# A nanobody against a MerR family transcriptional regulator

How does a binder grip a surface that offers little to hide from water? This site, on a MerR family transcriptional regulator from Actinomycetota, is mostly helical and rich in acidic and polar side chains, with only a few hydrophobic ones among them. Covering polar groups means displacing their water, so a binder has to repay that cost through close fit and hydrogen bonds.

The target sequence, possibly one domain of the protein, is: MADDHGDRRRGRDGAVYVISVAAELAGMHPQTLRAYERSGLVSPERSSGNVRRYSDADVERLHQIQDLTSQGLNLIGVKMVLELRGRLAAAQQRIARLESELERMADRLRDEVAAAHREHRHELVPVSRGAIEIWRKYDR

The starting nanobody (VHH) is: QVQLVESGGGLVQAGGSLRLSCAASGFTISGKYSAWYRQAPGKEREWVAAITGGDGNTKYADSVKGRFTISRDNAKNTVYLQMNSLKPEDTAVYYCYVFKGGPYWGQGTQVTVSA

Here is the predicted structure of the unmutated complex.
Amino acid sequence: MADDHGDRRRGRDGAVYVISVAAELAGMHPQTLRAYERSGLVSPERSSGNVRRYSDADVERLHQIQDLTSQGLNLIGVKMVLELRGRLAAAQQRIARLESELERMADRLRDEVAAAHREHRHELVPVSRGAIEIWRKYDR
Amino acid sequence: QVQLVESGGGLVQAGGSLRLSCAASGFTISGKYSAWYRQAPGKEREWVAAITGGDGNTKYADSVKGRFTISRDNAKNTVYLQMNSLKPEDTAVYYCYVFKGGPYWGQGTQVTVSA
């Protein structure tokens, strides 16, 4: 589908903009977009004929760059902040995965303890030192 | 379902003021890049002012710096453009723009500044 601006007012995802349209949507001069590409801040794809094509995600990134430059960062600072944001997001995802794994491990331990209590109730077996050790291991 | 509706345009004498409003419906403008563009007859559409999605930092075209102020009221889901010290060259159709996974445009509101 075409872009929402001008002749292509459909679909947001997968749309590609030539540099003049992307520059308009970002409120920037096309030379600024070229400078950002050279600095590695945006990486537009190339179409047949080697024409730069900017996606909706690229335009979103241009708006993020504008936000940071409006705060007084130079391009090195913008690059560092965007990199740090990416690393933070990755760390947060890893924390969420680890917390989920801990919750599953806690649930399994709870079930094992409950099962051990049912077995002692039904079969009158000697007290096992293993149950106490399990609790001490997970108590930390 | 996303809709942007501009209002507040009209005829004003040079040196006067107008306040444009852009009410958004179908999505929340908080956290979204918002901007105003304008198009004079026979000219290409030009970027005028923007307010960023993050901390709400603002940026202006050189031709309007010091005269125009963009702002955002997240509670009213509305973007504003306060236009002071208007000049005849400010005469144009003014368009609201919000970027939400793609560009969205309002229908435009006419501003006419008479000498």

Residues are numbered sequentially along each chain, not by an antibody scheme. Every structure and binding outcome here is a computer prediction, with nothing measured. Each mutant is made from, and compared with, the current lead, which at first is the starting nanobody.

## The binder's CDR3 and CDR1 loops

What does P103->Y do in the binder's CDR3? It is predicted to be severely damaging. P103 rests against the target's L25, whereas the tyrosine mutant cannot be placed on the target with confidence. Proline is compact and stiffens a loop, so the loss of either property may matter.

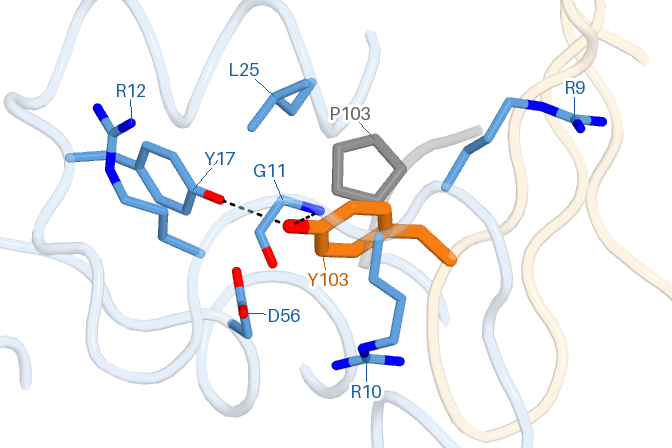
P103->Y near the target's Y17, L25, D56 and R9 to R12, with the old side chain gray, the new one orange and target residues blue. Only one of the repeated predictions is pictured each time, with dashes for its possible hydrogen bonds; some don't hold up in repeat predictions, and the text doesn't count them.

How does G31->S in the binder's CDR1 fare? It is predicted to be tolerated, with essentially no change in binding. Neither glycine nor serine keeps steady contact with the target, so the added hydroxyl probably has little to gain or disturb. The current lead keeps G31.

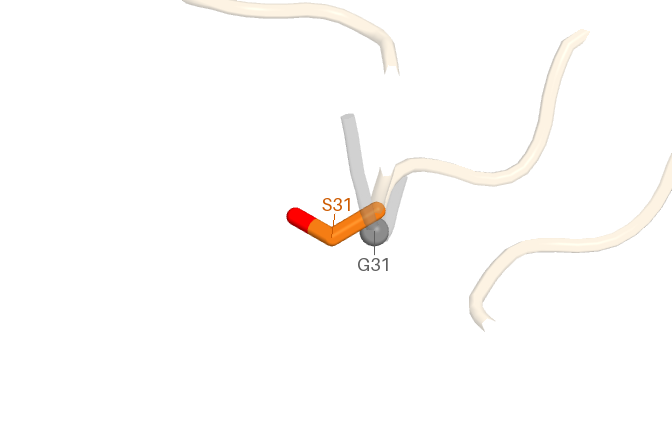
G31->S, with no target residue near enough to draw.

## The binder's aromatic residues around the target's H63 and L25

What follows from Y33->F in the binder's CDR1? Computed binding goes down sharply. Y33 lies against the target's H63 and hydrogen bonds to its Q66, while the mutant has no reliable bound arrangement. Phenylalanine lacks only the hydroxyl, which suggests that the ring alone is not enough here.

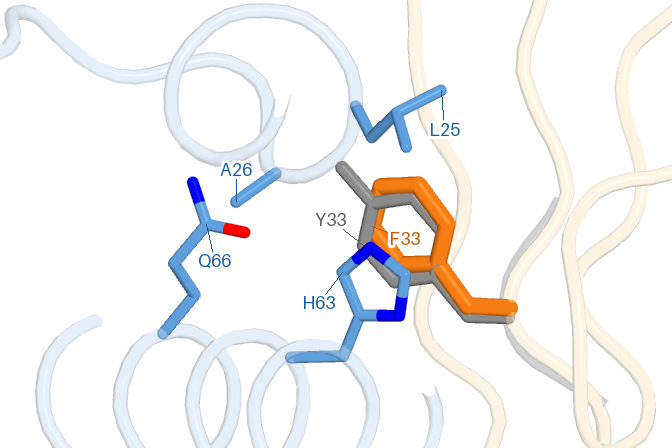
Y33->F beside the target's L25, A26, H63 and Q66.

What is the effect of F99->L in the binder's CDR3? Predicted binding is greatly reduced. F99 spreads across the target's D56, V59, E60 and H63, and with leucine the complex becomes uncertain. Leucine is also hydrophobic, but it probably cannot cover this stretch of helix as a broad, flat ring does.

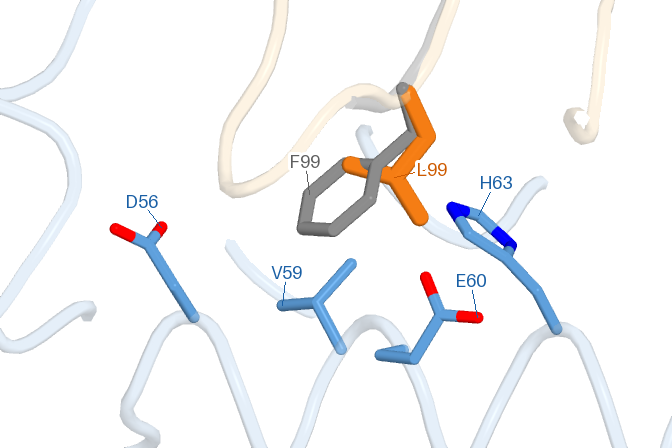
F99->L, overlaid on the earlier design's pose, with the target's D56, V59, E60 and H63.

How does the binder respond to Y33->K? The mutation is computed to be highly unfavorable. Tyrosine's contacts with the target's H63 and Q66 give way to an interface that cannot be modelled reliably. Lysine can donate hydrogen bonds, but its flexible chain seems a poor substitute for a ring that holds a polar group in place.

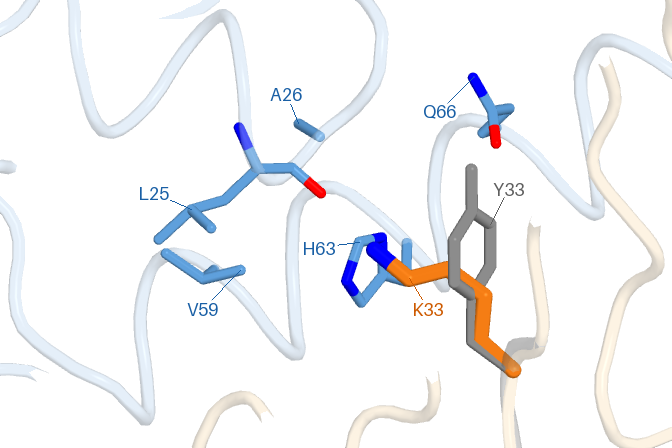
Y33->K, overlaid on the earlier design's pose, with the target's L25, A26, V59, H63 and Q66.

What happens with Y97->R in the binder's CDR3? Computed binding drops steeply. Y97 both leans on the target's L25 and hydrogen bonds to its backbone, and no trustworthy complex emerges with arginine. A charged group plausibly fits badly beside that leucine, even with the target's acidic E24 next door.

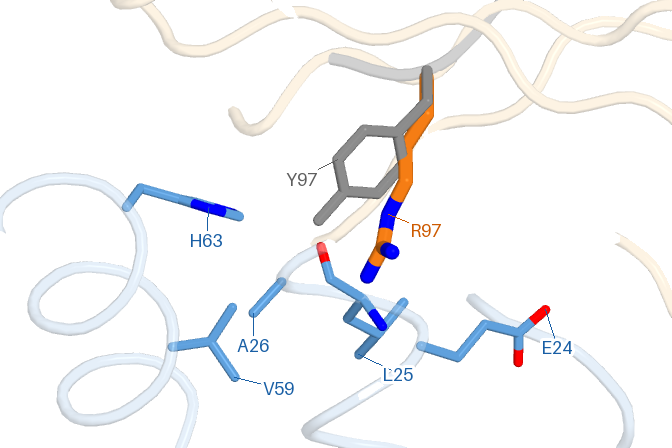
Y97->R, overlaid on the earlier design's pose, with the target's E24, L25, A26, V59 and H63.

Where does Y33->R leave the binder? Its predicted binding is much reduced. Arginine still lies against the target's H63 and now hydrogen bonds to it, but tyrosine's bond to the target's Q66 is gone. The binder's T52 and N57 also lose their hydrogen bonds to the target's D67. A new bond in one spot apparently cannot offset the disruption along the helix.

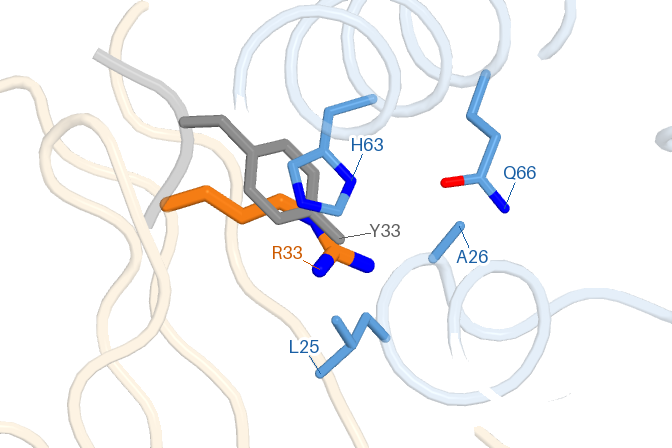
Y33->R beside the target's L25, A26, H63 and Q66.

## The binder's CDR2 along the target's Q66 to Q71

What does N57->L do in the binder's CDR2? Computed binding goes down. N57 hydrogen bonds to the target's D67 and rests against its Q71. Leucine keeps the Q71 contact and adds the target's S70, but its side chain cannot hydrogen bond. The added contact seems not to pay for leaving the aspartate without that partner.

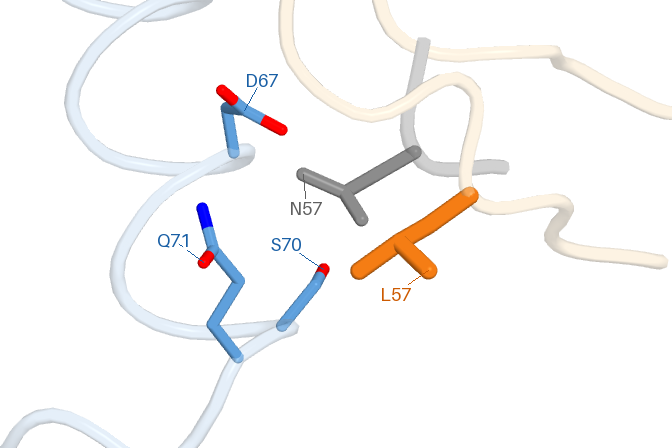
N57->L beside the target's D67, S70 and Q71.

How does K59->M in the binder's CDR2 fare? It is predicted to be advantageous, and this mutant becomes the current lead. Lysine lies against the target's Q66 without forming a salt bridge, while methionine reaches both Q66 and S70. An uncharged chain of similar length probably settles against the helix at a lower cost in lost water.

The nanobody also repositions. Its P103 meets the target's Y17 and its W105 meets the target's L25, while its T52 gives up a hydrogen bond to the target's D67. Some of the predicted gain may therefore arise away from the methionine.

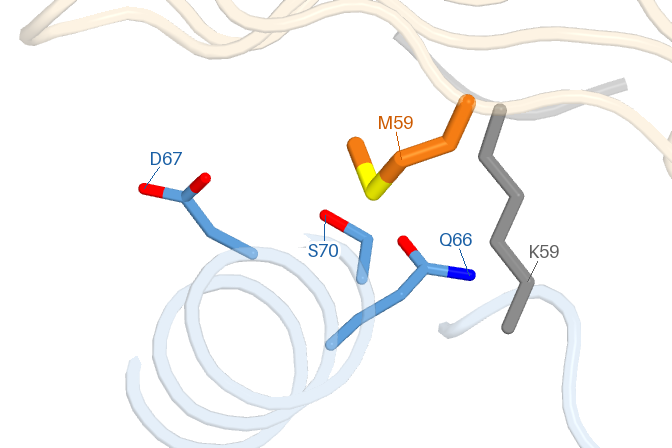
K59->M beside the target's Q66, D67 and S70.

## The binder's rings facing the target's H63

What comes of F99->Y in the binder's CDR3? It is computed to be strongly unfavorable. Phenylalanine covers the target's D56, V59, E60 and H63, but tyrosine retains only H63 as the nanobody moves. The binder's Y97 loses a hydrogen bond to that histidine, and its P103 and W105 part from the target's Y17 and L25, respectively. The added hydroxyl may simply have no room in the original arrangement.

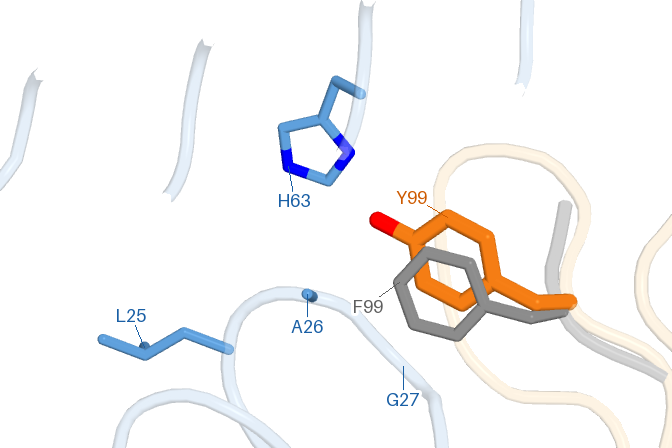
F99->Y, with the old binder overlaid on the new pose, near the target's L25, A26, G27 and H63.

And what of F99->K at the same binder position? Predicted binding falls far below that of the current lead. The ring's broad contact is replaced by a complex too uncertain to interpret. The target's D56 and E60 might seem to invite a positive charge, but the result suggests that shape matters more here.

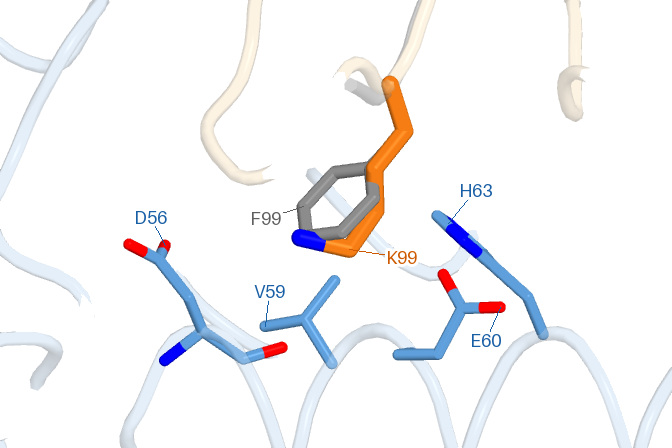
F99->K, overlaid on the earlier design's pose, with the target's D56, V59, E60 and H63.

What is the effect of Y33->N in the binder's CDR1? It is predicted to be very damaging. The mutant has no dependable placement on the target. Asparagine is polar, but it is probably too short to cover the target's H63 and reach its Q66 as tyrosine does.

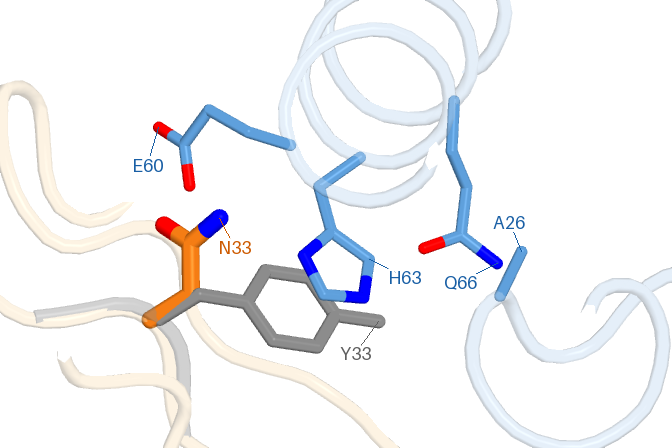
Y33->N, overlaid on the earlier design's pose, with the target's A26, E60, H63 and Q66.

## The binder's CDR2 and CDR3 near the target's acidic residues

What happens with T52->D in the binder's CDR2? Predicted binding is improved, and the mutant takes over as the current lead, carrying both M59 and D52. Like threonine, aspartate sits against the target's D67, but it brings a negative charge to another negative charge. The binder's D55 now lies near D67 too.

Repulsion would be expected, so these local contacts do not explain the result. Elsewhere, the binder's D55 gains a hydrogen bond to the target's Q71 and its Y33 fits against the target's Q66, although its P103 leaves the target's Y17. A subtle resettling of the loops may outweigh the charge penalty.

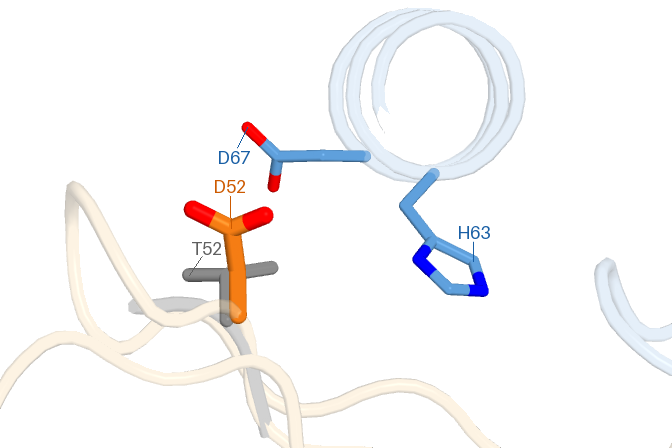
T52->D beside the target's H63 and D67.

What follows from M59->K, which restores the binder's original lysine? Computed binding goes down by a wide margin. Methionine now lies along the target's Q66, D67 and S70, whereas lysine only grazes Q66 and S70. The binder's Y33 loses its hydrogen bond and close fit to the target's Q66, and the binder's W47 loses that glutamine as well. Methionine thus appears to support a cluster of contacts, and it stays in the current lead.

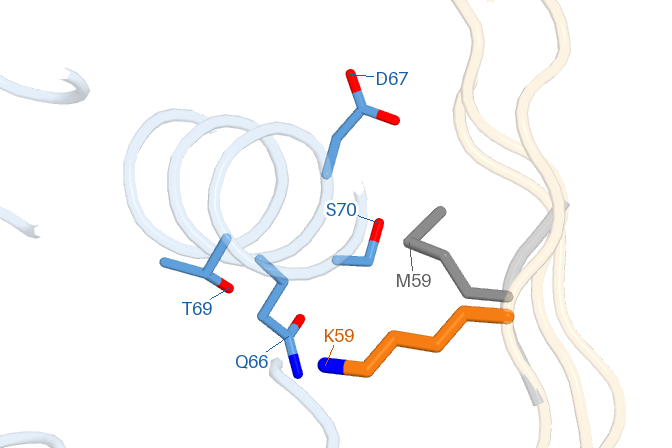
M59->K beside the target's Q66, D67, T69 and S70.

How does G102->S in the binder's CDR3 fare? Predicted binding is practically unchanged. Glycine and serine each just brush the target's D56, as expected for a position on the rim. The binder's P103 regains the target's Y17 without evident benefit, and the mutation is not carried forward.

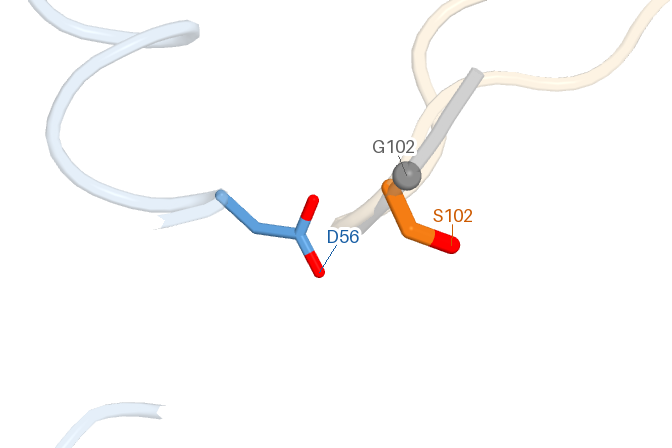
G102->S beside the target's D56.

What does N57->K do in the binder's CDR2? It is computed to be unfavorable. In the current lead, N57 hydrogen bonds to the target's D67 and S70 and touches its Q71. Lysine keeps only the Q71 contact and forms no salt bridge with D67. Together with the leucine mutant, this points to a need for a short, well-placed hydrogen-bonding group.

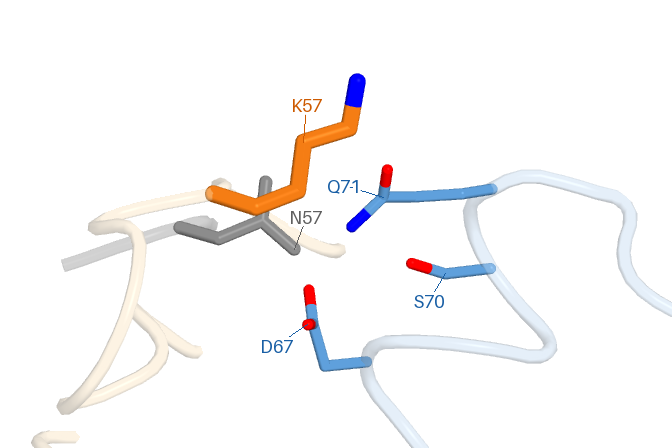
N57->K beside the target's D67, S70 and Q71.

Where does F99->Q leave the binder? Its predicted binding is heavily reduced. The ring's contacts with the target's D56, V59, E60 and H63 have no credible counterpart, since the mutant's placement is uncertain. As with leucine, tyrosine and lysine, the likely reason is that the side chain cannot reproduce phenylalanine's flat, nonpolar fit.

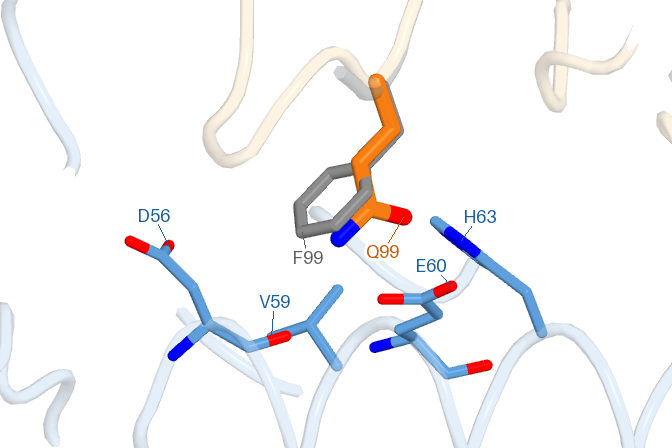
F99->Q, overlaid on the earlier design's pose, with the target's D56, V59, E60 and H63.

## What this target wants from a binder

The best design combines K59->M and T52->D. Its predicted binding is far better than that of the starting nanobody, and its interface is modelled with confidence.

Its sequence is: QVQLVESGGGLVQAGGSLRLSCAASGFTISGKYSAWYRQAPGKEREWVAAIDGGDGNTMYADSVKGRFTISRDNAKNTVYLQMNSLKPEDTAVYYCYVFKGGPYWGQGTQVTVSA

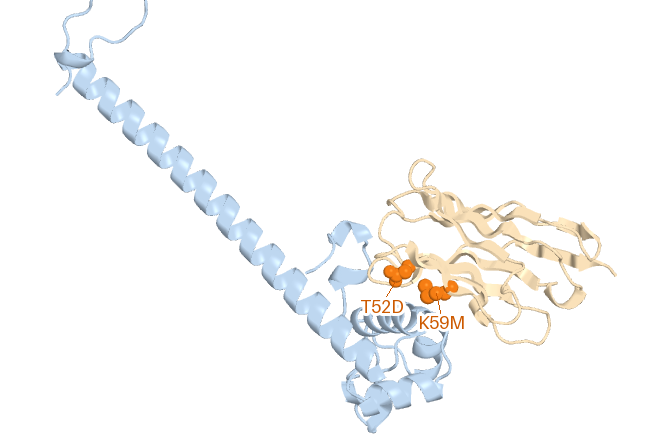
The whole final complex, with the target pale blue, the binder pale orange and side chains that differ from the start as orange spheres.

The predictions favor an aromatic core on the binder. F99 lays a plain ring across the target's D56, V59, E60 and H63. Y33 needs both ring and hydroxyl, apparently to engage the target's H63 and Q66, and Y97 links the target's L25 and H63. Compact P103 is preferred over tyrosine beside the target's L25.

In CDR2, they favor uncharged M59 along the target's Q66, D67 and S70, and the short amide of N57 bonding to the target's D67 and S70. The binder's D52 is preferred over threonine, though this is no general case for pairing like charges.

The binder's framework adds contacts that no mutation tests: Y37 bonds to the backbone of the target's E24 and L25, R45 forms a salt bridge with E24, and W47 and W105 supply further packing. Binder positions 31 and 102 accept serine without predicted gain.

The predictions argue against altering the core rings, even by a hydroxyl, and against adding positive charge merely because the site is acidic. Every lysine or arginine introduced, at binder positions 33, 57, 59, 97 and 99, lowers computed binding.